Our target is the ribonuclease VapC from Synechococcales.

Here is its sequence: MILIDTNLWLYASLRETPHHSAAKAWLEATLNGDEAIALPWSVVLAVLCISTQHRLMLHPLKPEQALDLVEGWLQHPLVEVLQPSRTHWDRLRLLLQDAGTAGNRTSDAHLAALAIEHNCLLCSADSDFRRFAGLRFCNPLRAAER

And here is the starting minibinder: NMANELVKKDGKWVFEPPEGDYEPYEGTEEYTEEMAKEDDEILSPLFPDKKERQAWQKKVRAAQ

The two are predicted to dock like this:
């Protein structure tokens, strides 16, 4: 199972982003493969929040356009909405303690915990995810990054 | 419209522009340092690198 972070979904979906072509190519290859795709609610919410804000985007989406993006992802037969398990808090607590994480890194620890408990490869443009012990991680925009 | 939707085309999943026209947002508003701090936090999942994020924010502001 592959857990795909917010940045990769948005790069592939939004032509104005600087990594669009590389992310689009990678995500199309992945979605035409055989691996199940984990879609956390936190990623969905971040996509809806960022893509619709006129202060953040050159061409902000209307709410209906942002909903249509996510609808398209949910139609893919290998995309699965992912929820925390009963062990999620215990994993999250250990990751935050081990990493010494502050403030804005708590959402990254949440995604790392989800990936670990569901045995996912986490794919993100944020190589700082390597700080979480036990996380299988790949930055597909930098080939062979391990 | 700069969005690509995930659709199935000729048996393959591809990111393609949607049908129809979407009007771009065209507005002018004052931009405060408090707004810049809020936007920096919200934008970090898209641009985790601070220098890239700040360069993007400058580009967006220059276009408005």
């Amino acid at each position: 199972m592959i857990l795909i972070d917010t940045n990769l979904w948005l790069y592939a979906s939004l032509r104005e982003t600087p990594h669009h072509s590389a992310a689009k190519a990678w995500l199309e290859a992945t979605l035409n493969g055989d691996e199940a795709i984990a879609l956390p609610w936190s990623v969905v919410l971040a996509v809806l929040c960022i893509s619709t804000q006129h202060r953040l985007m050159l061409h902000p989406l209307k709410p209906e356009q942002a909903l249509d993006l996510v609808e398209g992802w949910l139609q893919h037969p290998l995309v699965e909405v992912l929820q925390p398990s009963r062990t999620h808090w215990d994993r999250l607590r250990l990751l935050l303690q081990d990493a010494g994480t502050a403030g804005n890194r708590t959402s990254d620890a949440h995604l790392a915990a989800l990936a670990i408990e569901h045995n996912c490869l986490l794919c993100s443009a944020d190589s700082d995810f390597r700080r979480f012990a036990g996380l299988r991680f790949c930055n597909p925009l930098r080939a062979a990054e391990r | 419209n700069m969005a690509n939707e995930l659709v199935k085309k000729d048996g393959k999943w591809v990111f393609e522009p949607p049908e129809g026209d979407y009007e771009p947002y065209e507005g002018t508003e004052e931009y405060t340092e408090e707004m810049a701090k809020e936007d920096d936090e919200i934008l970090s999942p898209l641009f985790p690198d601070k220098k890239e994020r700040q360069a993007w924010q400058k580009k967006v502001r220059a276009a408005q």

Every structure and binding verdict here is a prediction from a modeled interface, not a measurement.

Our first design makes the binder mutation N4L. Effect on affinity: none expected. In this loop, asparagine hydrogen-bonds to the target's R15. Leucine gives up that bond and reaches the target's H20 and K24, while the backbone bond to target S13 survives. It looks like an even trade of polar contact for packing, and the starting design remains the running best.

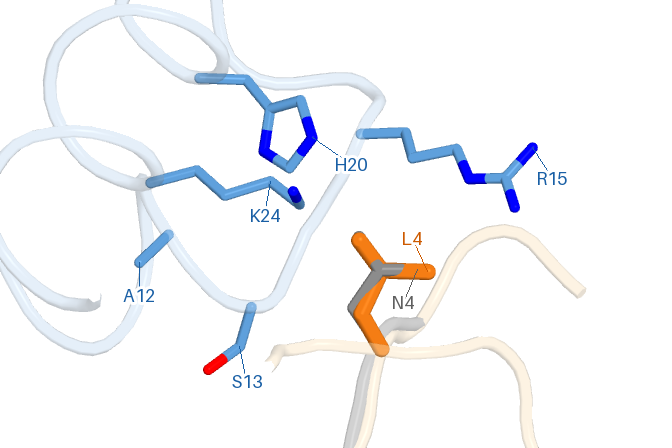
N4L, with the old side chain gray, the new one orange, and target residues including S13, R15, H20 and K24 blue. The close-ups each come from a single predicted structure, whose polar contacts are dashed; only those that persist from model to model count as bonds in the text.

Next comes P45L, in the binder's first helix. Our model estimates that it does not change binding. Proline rests against the target's T6 and I50, with a backbone hydrogen bond to N7. Leucine keeps only I50, but the binder's I42 now touches that residue too, perhaps making up the difference. We keep the proline.

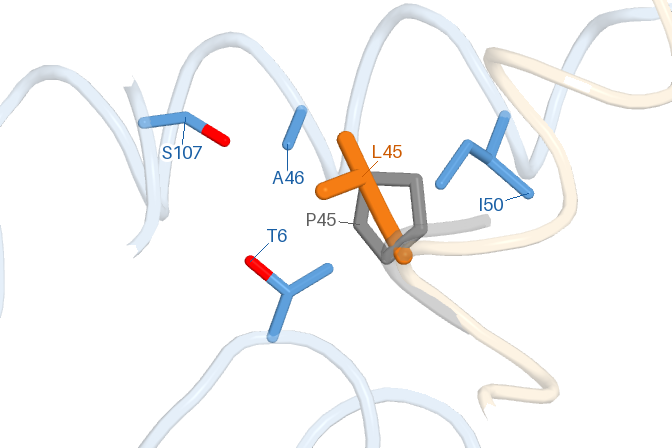
P45L beside target T6, A46, I50 and S107.

Now take V14I, P45D and L46H together. I'd call this design a heavy loser for predicted binding. On the binder's second strand, position 14 still touches target E28. In its first helix, though, aspartate lands near the target's negatively charged D108, and histidine loses leucine's packing against target Y11. Charge repulsion and a polar ring in a greasy patch are both plausible culprits, but we can't separate them.

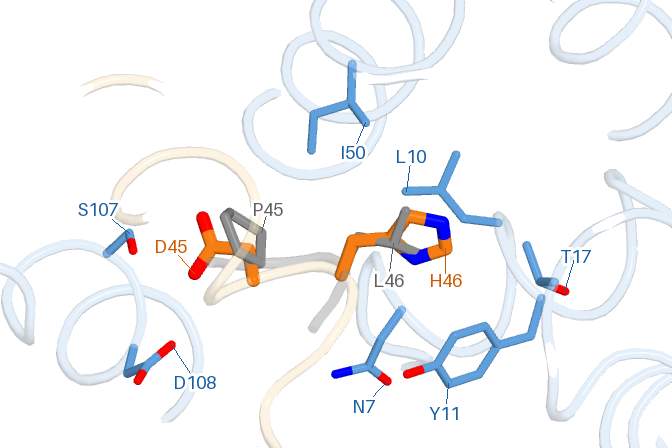
L46H and P45D among target N7, L10, Y11, I50 and D108.

The next design combines L6S, V14R and E29S. Expected effect on affinity: about none, so we don't adopt it. That's surprising, because L6, on the binder's first strand, nestles among the target's L31, G72, W73 and H76, and serine holds none of them. R14 only grazes target E28, and S29 lets go of target H54. The binder shifts, however, and its W13 and F15 find new contacts that may compensate.

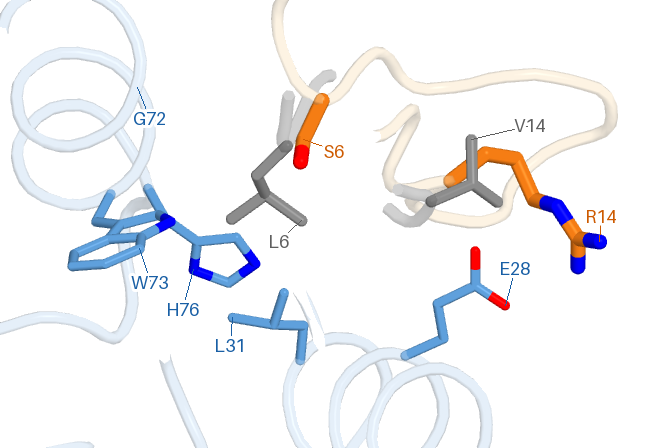
L6S and V14R with target E28, L31, G72, W73 and H76.

What about N1Y, N4W and E52S? Our model estimates that together they diminish binding. Tyrosine loses the backbone hydrogen bond from position 1 to target R15, and serine, in the second helix, loses glutamate's hydrogen bond to target H19. Tryptophan reaches the same residues that leucine does at position 4. The lost polar contacts may be the cost, though no single mutation can take the blame.

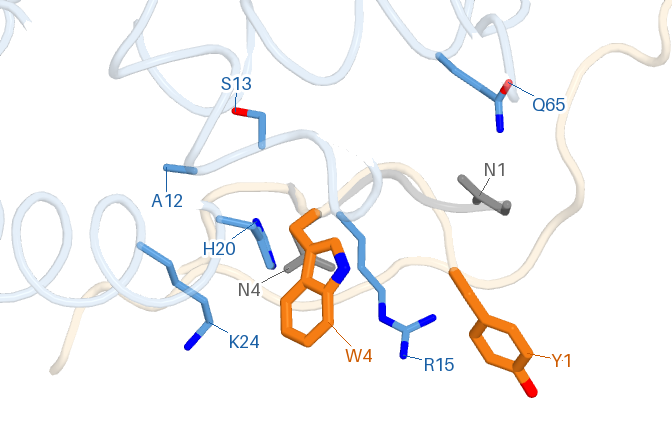
N4W and N1Y near target S13, R15, H20, K24 and Q65.

Then we have E29L, in a binder loop. On the prediction, I'd call it neutral for binding the target. Either side chain lies against target H54, so that contact doesn't seem to need a charge. Elsewhere, binder E38 loses its salt bridge to target R55 with no apparent penalty. We're still on the starting design.

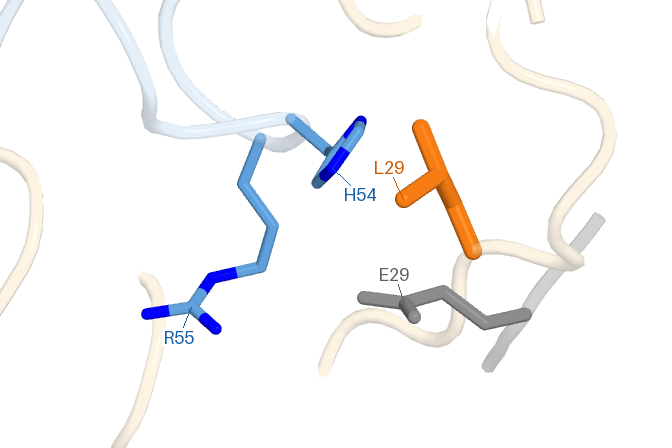
E29L next to target H54 and R55.

Now consider N1S, N4L and P45L in one design. Predicted effect on affinity: beneficial. Serine keeps the backbone bond to target R15 and adds a hydrogen bond to target Q65. L4 again reaches the target's H20 and K24, while L45 only brushes the surface. The binder's Y25 also gains contact with the target's L61, K62 and P63. It's tempting to credit serine, since the other two are neutral alone, but the combination could be what matters. All three go into the new running best.

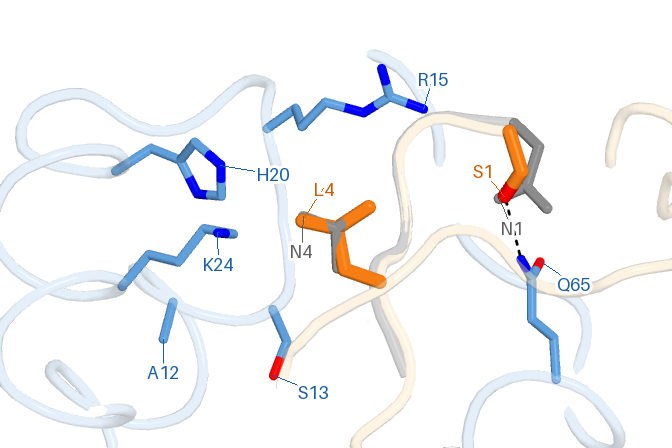
N4L and N1S with target S13, R15, H20, K24 and Q65.

On that background comes M35L, in the first helix. Our model estimates that it boosts binding. Both side chains lie against target R55, and the binder's Y31 actually loses its contact there, so the contacts don't explain the gain. Leucine is less flexible than methionine and may be cheaper to hold in place, but that's a guess. M35L joins the running best.

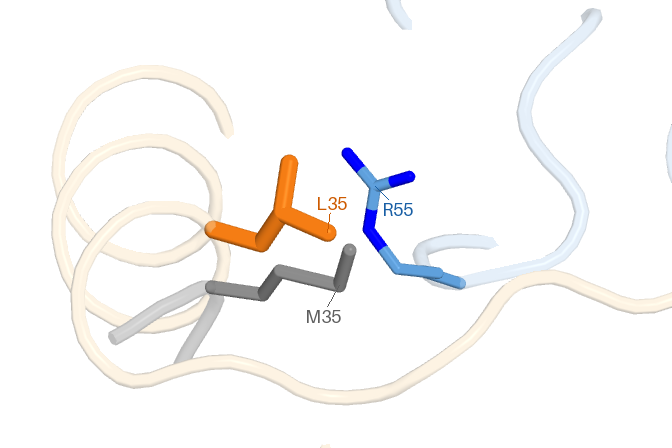
M35L against target R55.

The following design, L4N, restores the original asparagine. I'd call it neutral for predicted binding. The hydrogen bond to target R15 returns, the contacts with target H20 and K24 go, and the backbone stays bonded to target S13. This is our first trade run backwards, and it suggests the earlier gain doesn't need leucine here. The running best keeps L4.

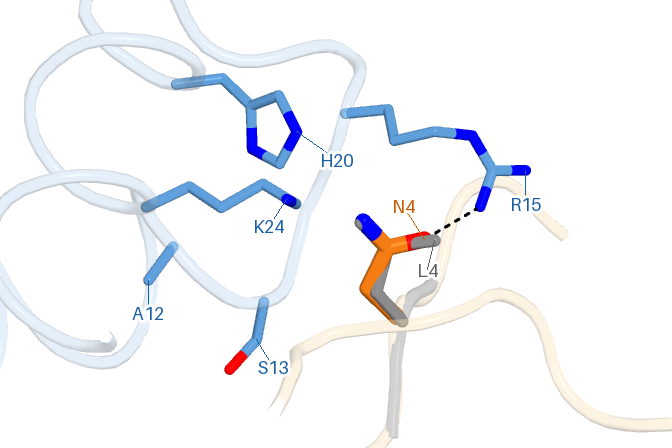
L4N near target S13, R15, H20 and K24.

Let's turn to Y25M, in the loop before the first helix. Computed effect on affinity: detrimental. Tyrosine spreads across the target's H54 and the stretch from P60 to P63, and its backbone hydrogen-bonds to H54. Methionine loses that bond and merely skims the patch. My inference is that a broad, rigid ring covers this surface in a way a thin, flexible chain can't.

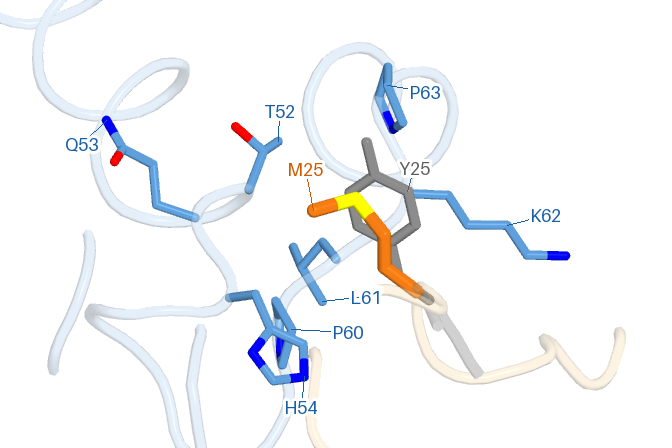
Y25M beside target H54, P60, L61, K62 and P63.

Back on the first strand, we have L6G. Our model estimates that it sharply diminishes binding. The packing against target L31, G72, W73 and H76 vanishes, the binder shifts, and its M2 loses a backbone bond to target R15. But remember that the L6S design suffers those same losses and holds level, so they can't be the whole story. Glycine may also loosen the strand, or serine's companion mutations may compensate.

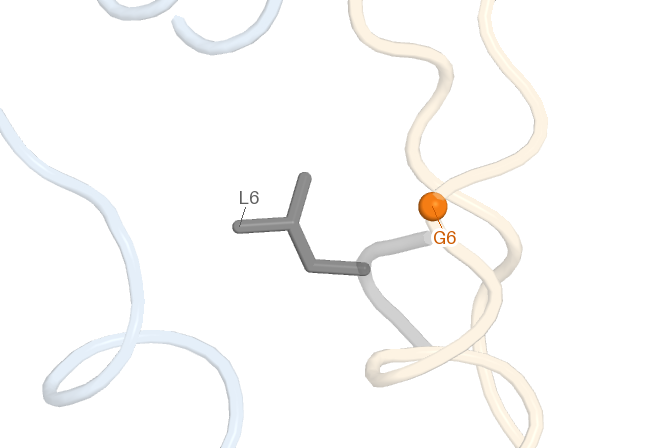
L6G, with the old binder overlaid on the new pose and no target residue near enough to draw.

Here's A3G, in the binder's opening loop. Going by the model, I'd call it neutral for binding the target. Alanine's methyl group sits against target L61, whereas glycine makes only glancing contact there and with target S13, L14 and Q65. The binder's L4 and F15 pick up a little packing, which may offset so small a loss. Alanine stays.

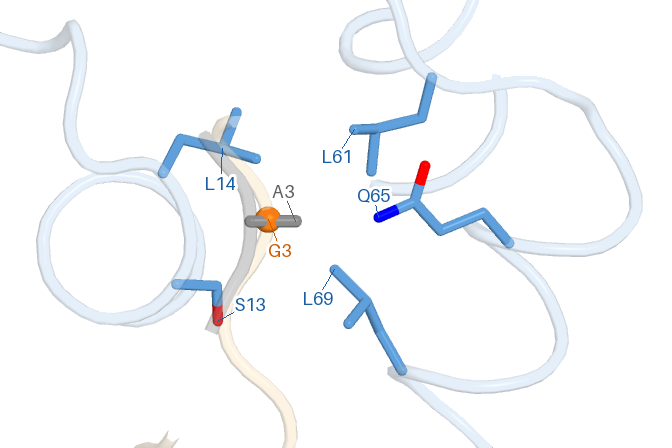
A3G among target S13, L14, L61 and Q65.

Next, Y22F, Y25L and L35F arrive together. Expected effect on affinity: detrimental. Without its hydroxyl, loop residue 22 loses a hydrogen bond to target D68, along with its hold on target E64 and Q65. L25 retains only target K62, while F35 still meets target R55. The loss at position 25 echoes the methionine result, though any of the three could contribute.

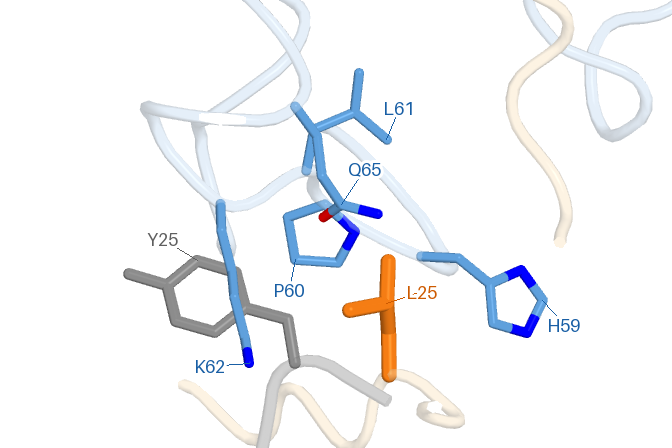
Y25L near target P60, L61 and K62, with the old binder overlaid on the new pose.

Another design brings L6Q, E26M and A63E. Our model estimates that they greatly diminish binding. Glutamine keeps most of leucine's neighbors and hydrogen-bonds to the backbone of target G72, but loses target H76. M26 drifts off target H54, the binder's adjacent Y25 loses its bond to that histidine, and E63 settles against target L58. A polar amide in a largely nonpolar site could be costly, and so could the disturbed loop; we can't tell which.

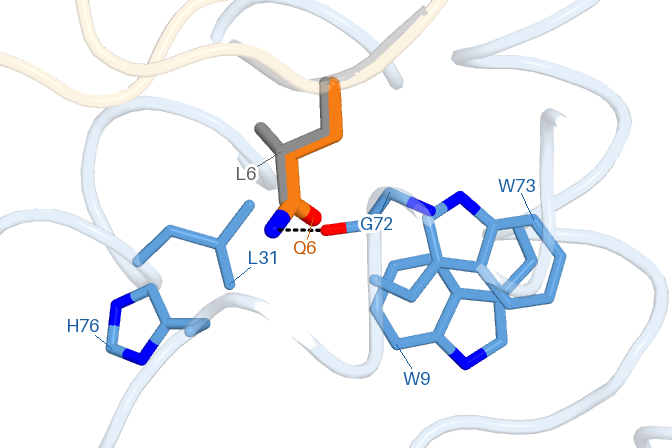
L6Q with target W9, L31, G72, W73 and H76.

Now to the second strand, and F15K. I'd call this a big loser for modeled binding. Phenylalanine lies among the target's A12, K24, L27, E28 and L31. Lysine gains a hydrogen bond to target S13 but loses A12 and L31, and farther off, binder Y25 loses its bond to target H54. The likely trouble is a positive charge on a greasy surface, right beside the target's own K24.

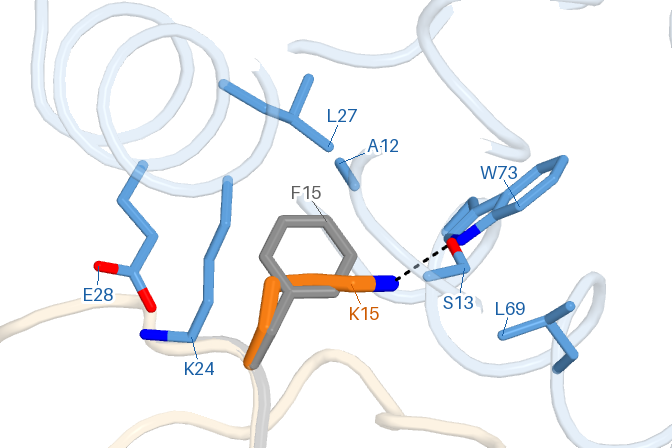
F15K among target A12, S13, K24, L27 and E28.

At the same position, what about F15M? Our model estimates that binding is essentially unchanged, so phenylalanine stays. Methionine also loses target L31, but it keeps A12, K24, L27 and E28, and it brings no charge. Set beside lysine, that suggests this site cares more about nonpolar character than about an aromatic ring.

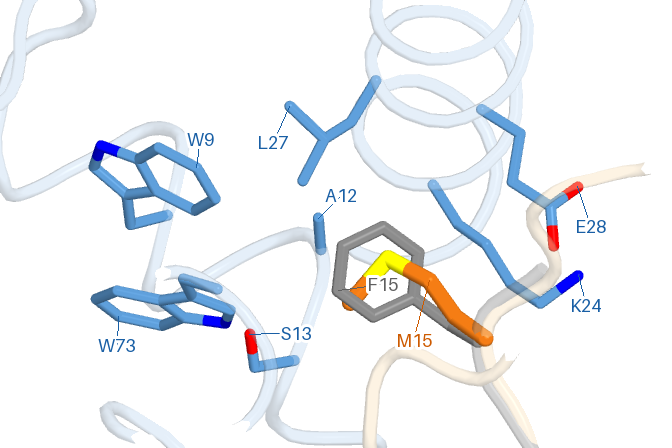
F15M among target A12, S13, K24, L27 and E28.

Also on the second strand is K12L. Our model estimates that it makes no real difference to binding. Lysine hardly reaches target N32, and leucine sits more snugly against it. A hydrocarbon touching a polar amide probably earns little, and the mutation isn't carried forward.

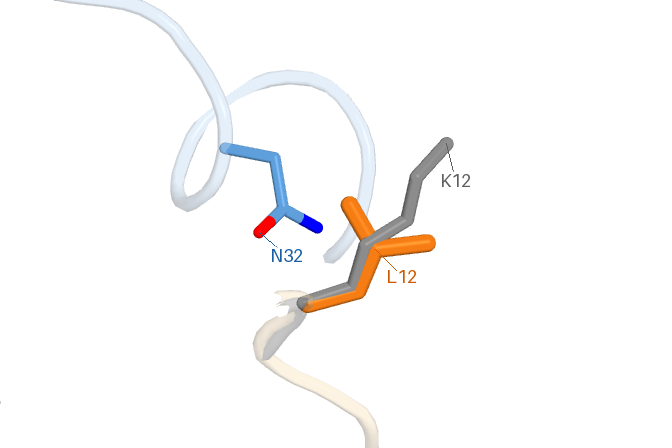
K12L beside target N32.

So the best design overall carries N1S, N4L, M35L and P45L. It is predicted to bind far better than the start, with a confidently modeled interface.

Here is its sequence: SMALELVKKDGKWVFEPPEGDYEPYEGTEEYTEELAKEDDEILSLLFPDKKERQAWQKKVRAAQ

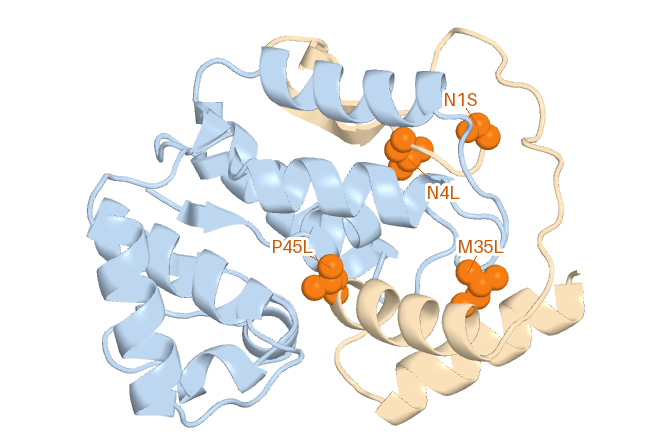
The final complex, with the target pale blue, the binder pale orange, and the N1S, N4L, M35L and P45L side chains as orange spheres.

What does this target want from a binder? On the binder's strands, the predictions favor sizable nonpolar side chains: phenylalanine or methionine at 15, against target A12 and L27, and leucine at 6, against target L31 and W73, although serine is tolerated there in one combination. They favor tyrosine at 25, across target H54 and P60 to P63, and leucine over methionine at 35, against target R55. The binder's S1 and Y22 offer hydroxyls to target Q65 and D68, though neither is tested alone.

The modeled interface also rests on the binder's helices, where D39 pairs with target R55, L46 meets target L10, Y11 and I50, and I42, L43, W56 and V60 gather around target L56 to L58. That support comes mostly from the structure, since only L46 is ever mutated. Binder positions 3, 4, 12 and 29 look more forgiving, at least for the single swaps we've seen.

The predictions argue against lysine at 15, glycine at 6 and giving up the ring at 25. More tentatively, because these come bundled with other mutations, they warn against glutamine at 6, histidine at 46, and an acid at 45 beside the target's D108.